The starting design is a nanobody that sits against a largely helical surface of the regulatory protein RecX from Parabacteroides.

Target: MKEITEAEMLRKMAAYCAASEHCAEEVRKKIDAAGLPGDAAGRIIARLKEEKFIDEARYAHSFTNDKFRFNKWGRVKVAYELQRKNIPEAFINEALASIDEAEYRATLLDLLRGKLKSTKYKDGRDLYAKLSRFAASRGFEGATTYACLRDLVNSTTDEPDDAALE

Starting nanobody: EVQLVESGGGLVQPGGSLRLSCTASGMQIRDHIAGWYRQAPGNQRELAATILIFDTTYYADSVKGRFTISRDKNTVYLQMNSLKPEDTAVYYCHLWRLVNGYSIYSYWGQGTQVTVSS

This is the structural model for those sequences.
Amino acid sequence: MKEITEAEMLRKMAAYCAASEHCAEEVRKKIDAAGLPGDAAGRIIARLKEEKFIDEARYAHSFTNDKFRFNKWGRVKVAYELQRKNIPEAFINEALASIDEAEYRATLLDLLRGKLKSTKYKDGRDLYAKLSRFAASRGFEGATTYACLRDLVNSTTDEPDDAALE
Amino acid sequence: EVQLVESGGGLVQPGGSLRLSCTASGMQIRDHIAGWYRQAPGNQRELAATILIFDTTYYADSVKGRFTISRDKNTVYLQMNSLKPEDTAVYYCHLWRLVNGYSIYSYWGQGTQVTVSS
Repeated sequence: MKEITEAEMLRKMAAYCAASEHCAEEVRKKIDAAGLPGDAAGRIIARLKEEKFIDEARYAHSFTNDKFRFNKWGRVKVAYELQRKNIPEAFINEALASIDEAEYRATLLDLLRGKLKSTKYKDGRDLYAKLSRFAASRGFEGATTYACLRDLVNSTTDEPDDAALE
Repeated sequence: EVQLVESGGGLVQPGGSLRLSCTASGMQIRDHIAGWYRQAPGNQRELAATILIFDTTYYADSVKGRFTISRDKNTVYLQMNSLKPEDTAVYYCHLWRLVNGYSIYSYWGQGTQVTVSS
């Protein structure tokens, strides 16, 4: 049976972190799978943080940017996922604050427009409820969703007469 | 002023069950995300279970299938079944939401001890 030492694990995890961005929680899971004795995981992670192979503020910012830009996640879902990774709240708040507000609202509005096209509804109240649930499922908070839905409804109200005379 | 009142902790044998409750006095919590963290001595705090605004739930792998989070108007519950010694920890209720578009605003319970031992 091959046993890995703490020093060997440290070198392996340093390489792992150098290849791509990782948080302490991800590294801990990898170390724990190897079954090292004592608090080896804690010591390795402390060393990786000291040497900047792990930087949880940097991780939070990168994670937030990727998930918002590529997965179109709202702030609530991003915050929840970072909490699961034991990222300190201050770093989560800084990462969320870095999302451009105009871009954020535009992204949600585009998602809502797309969802509207495929949503059957009885009346305006029903539509609002369905779109609100959709936005929340993507992690968008209520206040931003409400503002976007008001903009969507006002735009629809100002549409050409063909909608009103059918 | 919001206060979280936790209850339901205690001593239980392995395989047993406990139900934790966390009541937010004087308010409804439908605008909040609710969760239970736990912390064993010498360990960092772990997010065990979370319930989102439309009742979507998430669980840590270590408790999935054994724990169930739920809520009503002002109370969050954690049903813990098939308890193991490694579930021994102080369990903390956490309510949070975003304010001003991006800042987490949190309420934390004082914690309730769960001890699983023969």

Numbering runs sequentially along each chain, not by an antibody scheme. The nanobody's CDR3 loop lies along target residues between Arg75 and Ala97, while CDR2 reaches the target's Tyr80 and a patch around Ala136. CDR1 and the framework add further contact.

All structures here are predictions, and the binding outcomes are computed from them rather than measured. Each mutant is made from, and compared with, the best design so far, called the template.

## Mutant 1

Q: What does Phe54→Gln in CDR2 do?

A: It is predicted to be damaging. Phenylalanine packs against the target's Ser132, Arg133 and Ala136, whereas glutamine keeps only Ala136. A broad, nonpolar ring probably covers this helix better than a flexible amide.

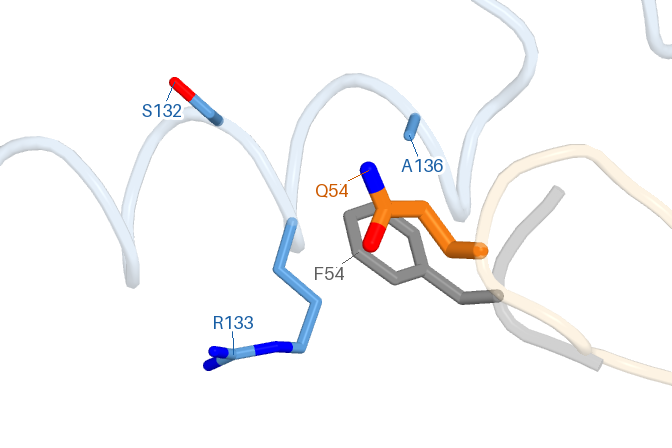
Phe54→Gln beside target Ser132, Arg133 and Ala136, with the old side chain gray, the new one orange and target residues blue. Each close-up shows one of several predicted models, with close polar atoms joined by dashes; the text goes by what most predictions agree on, which may be fewer bonds.

## Mutant 2

Q: How does Thr50→Pro in CDR2 fare?

A: Computed binding goes down. Threonine rests on the target's Tyr80, but proline makes no lasting contact. Although the binder's Ile51 picks up Tyr80, its Trp96 and Ser106 lose hydrogen bonds to target Gln83 and Glu89. Proline's constrained backbone may shift the whole fit.

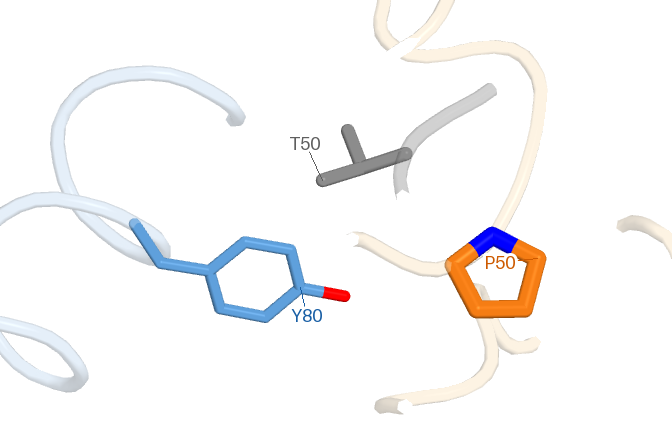
Thr50→Pro with target Tyr80.

## Mutant 3

Q: What follows from Leu98→Trp in CDR3?

A: Predicted affinity is far lower. Leucine nestles against the target's Arg75, Val76 and Glu141, but the mutant cannot be placed reliably. Tryptophan is probably too bulky for this space.

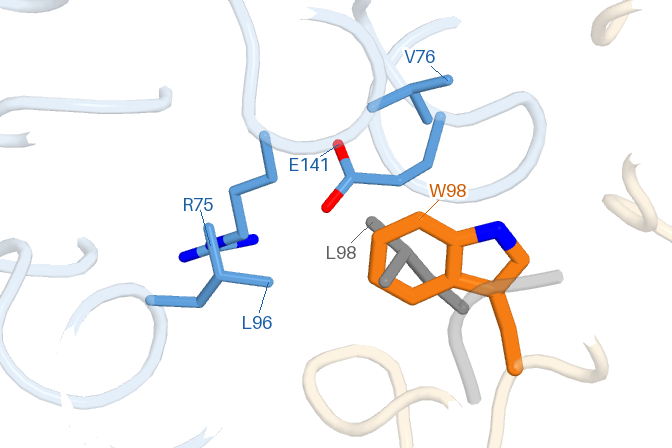
Leu98→Trp among target Arg75, Val76, Leu96 and Glu141.

## Mutant 4

Q: What happens with Thr50→Leu and Phe54→Glu in CDR2?

A: The pair is predicted to be damaging. Leu50 still meets the target's Tyr80, but Glu54 only grazes Ala136 and Ser137, giving up the ring's packing. That resembles the loss with glutamine, though the two mutations' effects cannot be separated.

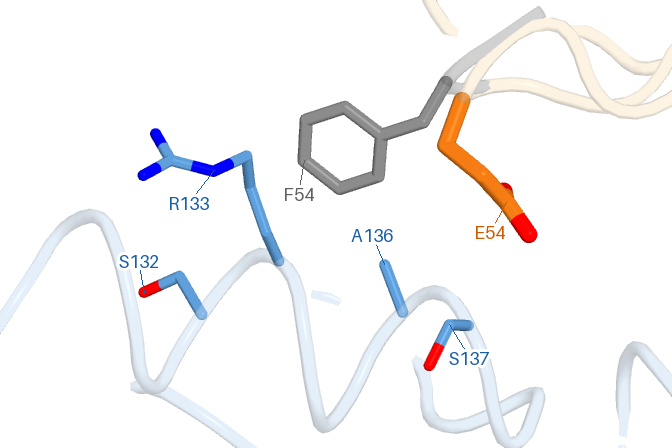
Phe54→Glu near target Ser132, Arg133, Ala136 and Ser137.

## Mutant 5

Q: How do Phe54→Leu and Leu98→Trp behave together?

A: Computed binding goes down sharply. No dependable pose replaces the original packing at either site. Trp98 alone has the same effect, so this says little about leucine at 54.

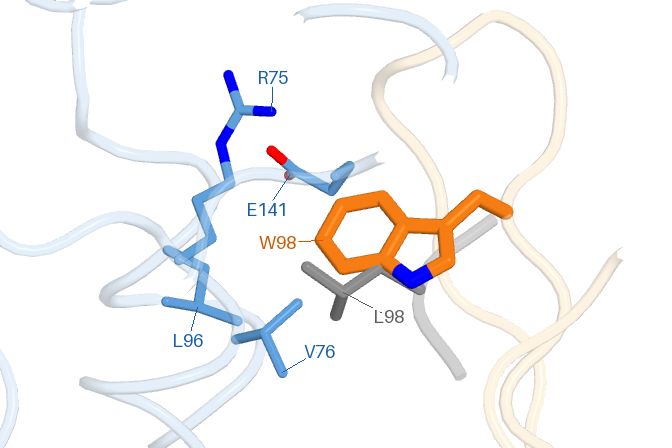
Leu98→Trp with target Arg75, Val76, Leu96 and Glu141.

## Mutant 6

Q: What is the effect of Trp96→Gln in CDR3?

A: It is predicted to be severely damaging. Tryptophan spans the target's Val76, Ala79, Tyr80 and Gln83, and hydrogen-bonds to Gln83. With glutamine, the binder's placement becomes uncertain. An amide can also form hydrogen bonds, so the ring's large surface is probably what is missed.

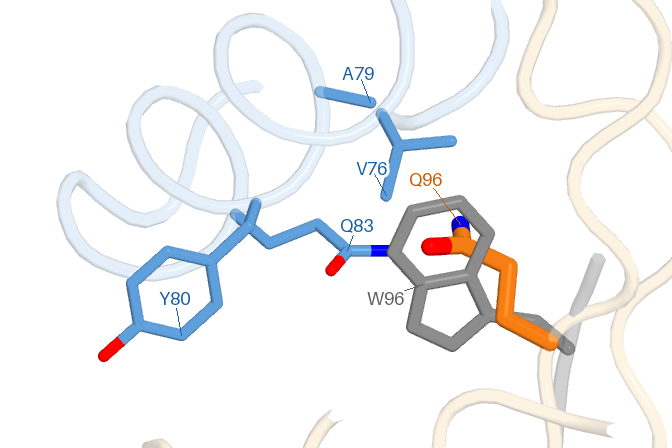
Trp96→Gln, laid onto the template's pose, with target Val76, Ala79, Tyr80 and Gln83.

## Mutant 7

Q: What does Ser103→Trp in CDR3 do?

A: It is predicted to be tolerated, without clear gain. Serine brushes the target's Asn93, and tryptophan packs against it. There seems to be room here, but covering a polar side chain may add little. The starting design remains the template.

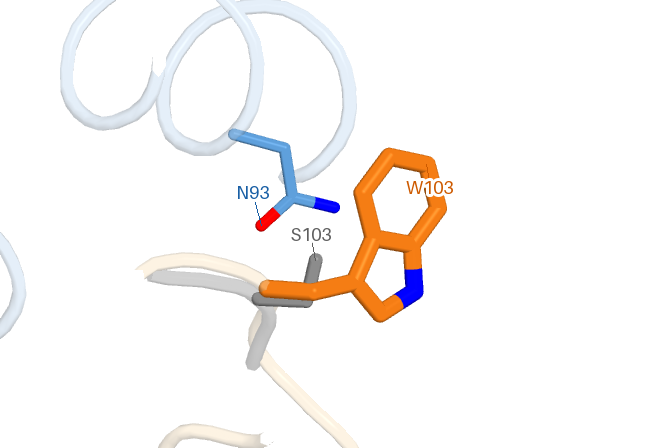
Ser103→Trp beside target Asn93.

## Mutant 8

Q: What comes of Thr56→Ile in CDR2 with Tyr102→His in CDR3?

A: Predicted affinity is higher, and both mutations enter the template. Thr56 has no consistent contact, whereas Ile56 packs on the target's Ala136 and Ser137. His102 keeps tyrosine's contacts with target Leu96 and Ala97 but loses Arg75. The binder's Tyr58 also gains a hydrogen bond to target Lys77. Extra nonpolar packing at 56 is a plausible cause, but neither mutation is tested alone.

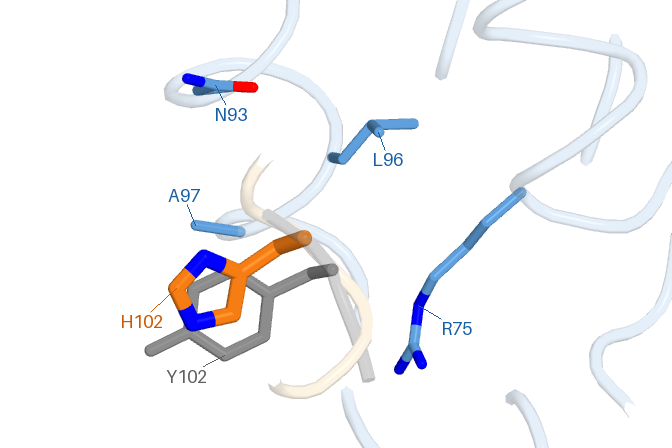
Tyr102→His with target Arg75, Asn93, Leu96 and Ala97.

## Mutant 9

Q: How do His102→Arg and Ile104→Ser in CDR3 fare?

A: The pair is predicted to be highly damaging. In the template, His102 meets the target's Leu96 and Ala97, while Ile104 packs on Glu89 and Ile92 and makes a backbone hydrogen bond to Asn93. The mutant has no trustworthy pose. Small, polar serine may be unable to replace isoleucine's packing, though arginine could contribute.

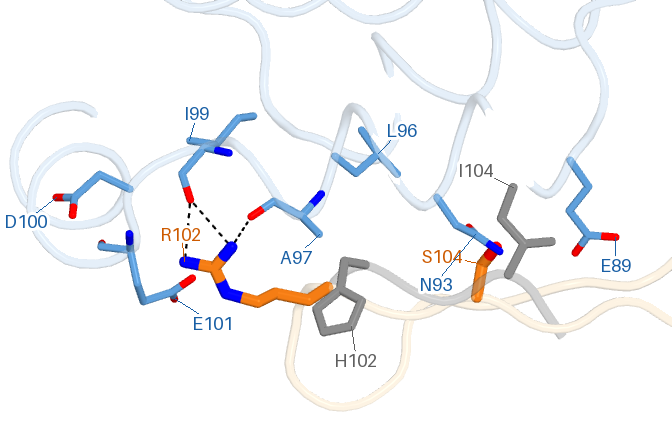
His102→Arg and Ile104→Ser near target Glu89, Asn93, Leu96 and Ala97.

## Mutant 10

Q: What happens when Ile29→Val in CDR1 accompanies His102→Arg?

A: Computed binding is about unchanged, so the template stays. Neither residue at 29 holds a target contact. Arg102 trades the target's Leu96 and Ala97 for Arg75, and the binder's Tyr58 loses its bond to Lys77. Since arginine is accommodated here, Ser104 becomes the likelier cause of the previous result.

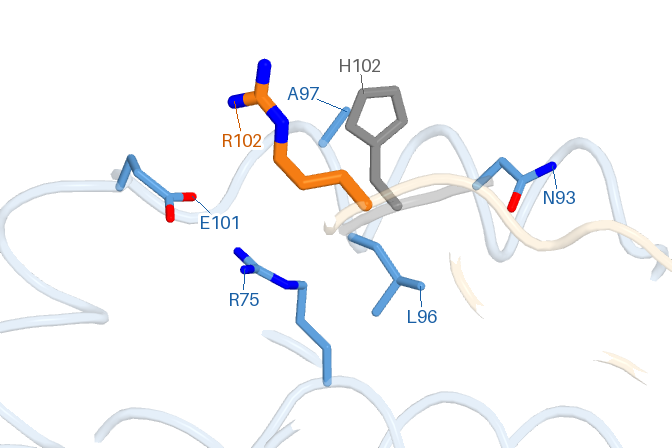
His102→Arg near target Arg75, Leu96 and Ala97.

## Mutant 11

Q: What follows from Leu52→Tyr in CDR2 and Gly101→Phe in CDR3?

A: Predicted affinity is much lower. In the template, Leu52 skims the target's Val76 and the Gly101 backbone hydrogen-bonds to Arg75. The mutant finds no convincing placement. Either ring might crowd the interface, or the loop may need glycine's flexibility.

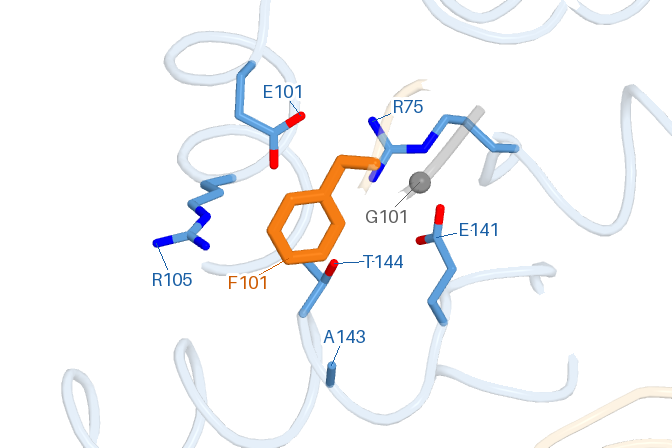
Gly101→Phe near target Arg75, Glu141 and Thr144.

## Mutant 12

Q: What does Ile33→Asn in CDR1 do?

A: It is predicted to be advantageous and joins the template. Isoleucine packs on the target's Val76, which asparagine only brushes. However, the binder's Leu52 now packs on Val76 and its Trp96 gains contact with Tyr80, while its Ile53 leaves Ala136. The benefit may come from letting neighbours settle differently.

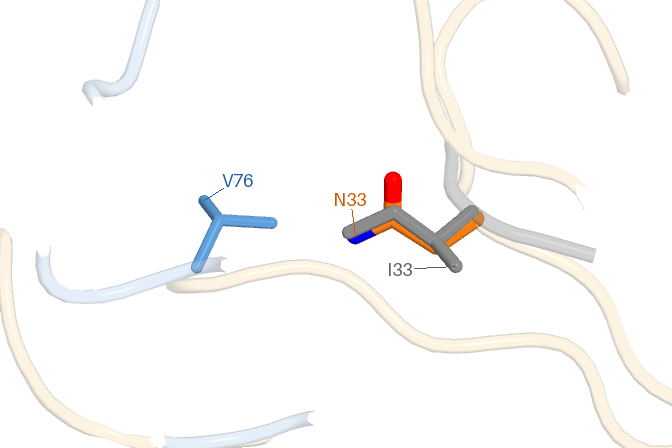
Ile33→Asn beside target Val76.

## Mutant 13

Q: How does Asn33→Thr in CDR1 fare?

A: Computed binding goes down. Both side chains touch the target's Val76 only lightly, and the binder's Ile53 and Leu98 even gain contacts, so the contacts do not explain the loss. Threonine, like isoleucine, branches next to the backbone, which might suit this position less well.

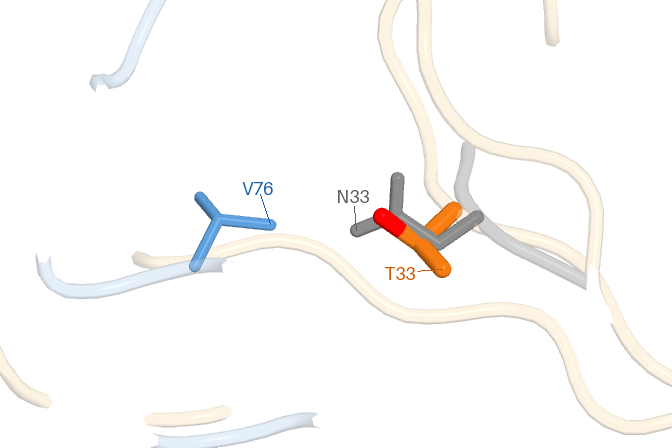
Asn33→Thr beside target Val76.

## Mutant 14

Q: What is the effect of Leu98→Ile in CDR3?

A: Predicted affinity holds roughly level, and leucine stays. Isoleucine keeps the packing on the target's Arg75 and Val76 and adds Glu141. Together with the tryptophan result, this suggests that size matters more here than branching.

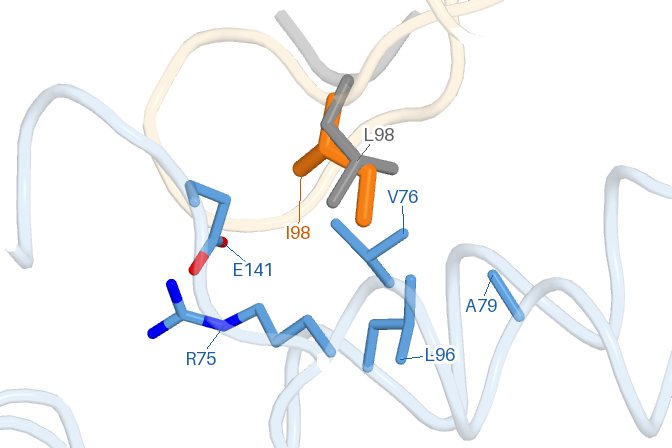
Leu98→Ile with target Arg75, Val76 and Glu141.

## Mutant 15

Q: What comes of His102→Arg with Ser103→Ile in CDR3?

A: The pair is predicted to be tolerated, leaving the template unchanged. Arg102 leaves the target's Leu96 and Ala97 and only grazes Asn93. Ile103 packs on target Glu89 and bonds to Asn93 through its backbone. Meanwhile, the binder's Ile104 loses its packing on Glu89 and Ile92, and Gly101 its bond to Arg75. The loop seems to exchange one set of contacts for a comparable one.

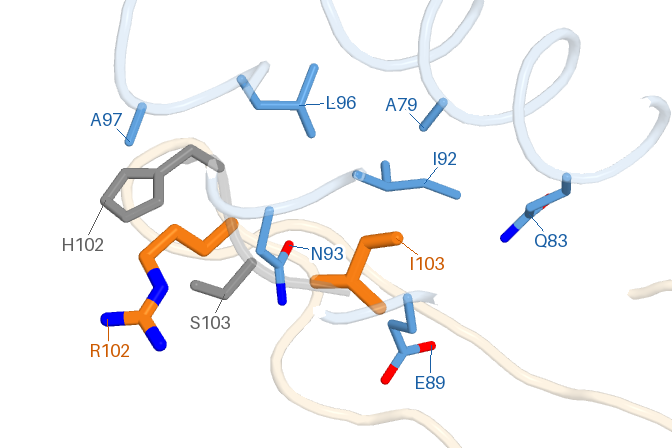
His102→Arg and Ser103→Ile near target Glu89, Ile92, Asn93, Leu96 and Ala97.

## Mutant 16

Q: What happens with Thr50→Val and Ile56→Asp in CDR2?

A: Predicted affinity is lower. Val50 keeps contact with the target's Tyr80, but Asp56 loses Ala136 and only skims Ser137. The binder's Phe54 also slips off Ser132. A charged group probably suits this patch poorly, although valine's share is unknown.

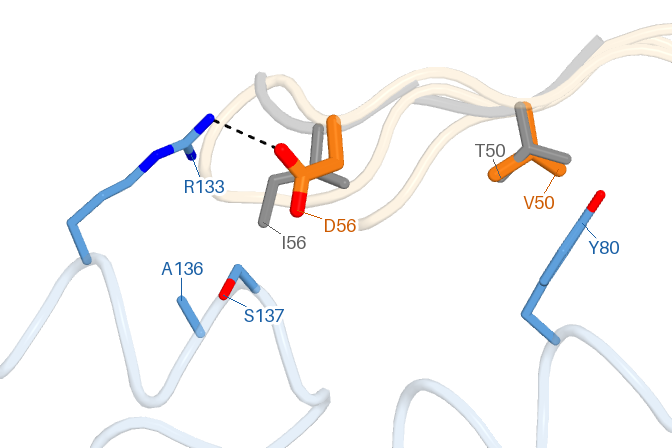
Thr50→Val and Ile56→Asp with target Tyr80, Arg133, Ala136 and Ser137.

## The resulting design

The best design is mutant 12, which carries Ile33→Asn, Thr56→Ile and Tyr102→His. Its predicted affinity is far higher than the starting design's, and its interface is modelled with confidence.

Final nanobody: EVQLVESGGGLVQPGGSLRLSCTASGMQIRDHNAGWYRQAPGNQRELAATILIFDITYYADSVKGRFTISRDKNTVYLQMNSLKPEDTAVYYCHLWRLVNGHSIYSYWGQGTQVTVSS

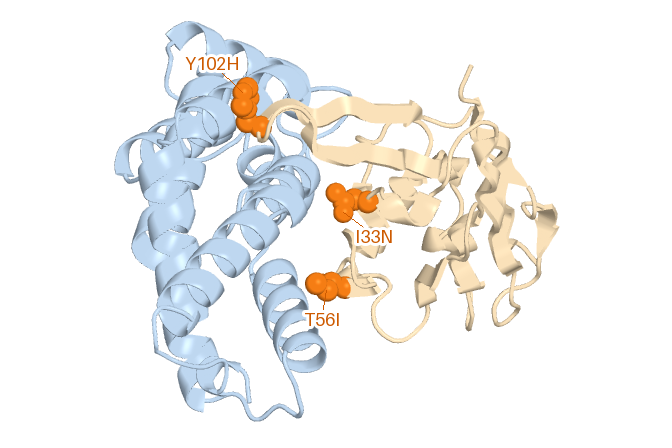
The final complex, with the target pale blue, the binder pale orange and side chains that differ from the start as orange spheres.

## What this target wants

The predictions favor close packing on the target's helix from Arg75 to Arg84. The binder supplies a large aromatic ring with Trp96 and a medium aliphatic side chain with leucine or isoleucine at 98, supported by Leu47, Thr50, Leu52 and Tyr58. On the target's Ser132–Ser137 patch, they favor nonpolar cover from Phe54 and probably Ile56.

The binder's Ile104 against target Glu89 and Ile92 appears worth keeping, as do the hydrogen bonds from Tyr58, Gly101 and Ser106 to target Lys77, Arg75 and Glu89. Asparagine is the preferred residue among those tried at binder position 33, while 102 and 103 accept varied side chains.

The predictions argue against tryptophan at 98, proline at 50 and glutamine at 54 or 96. Acidic residues at 54 or 56, serine at 104 and aromatic rings at 52 or 101 also look unfavorable, though each is seen only alongside another mutation.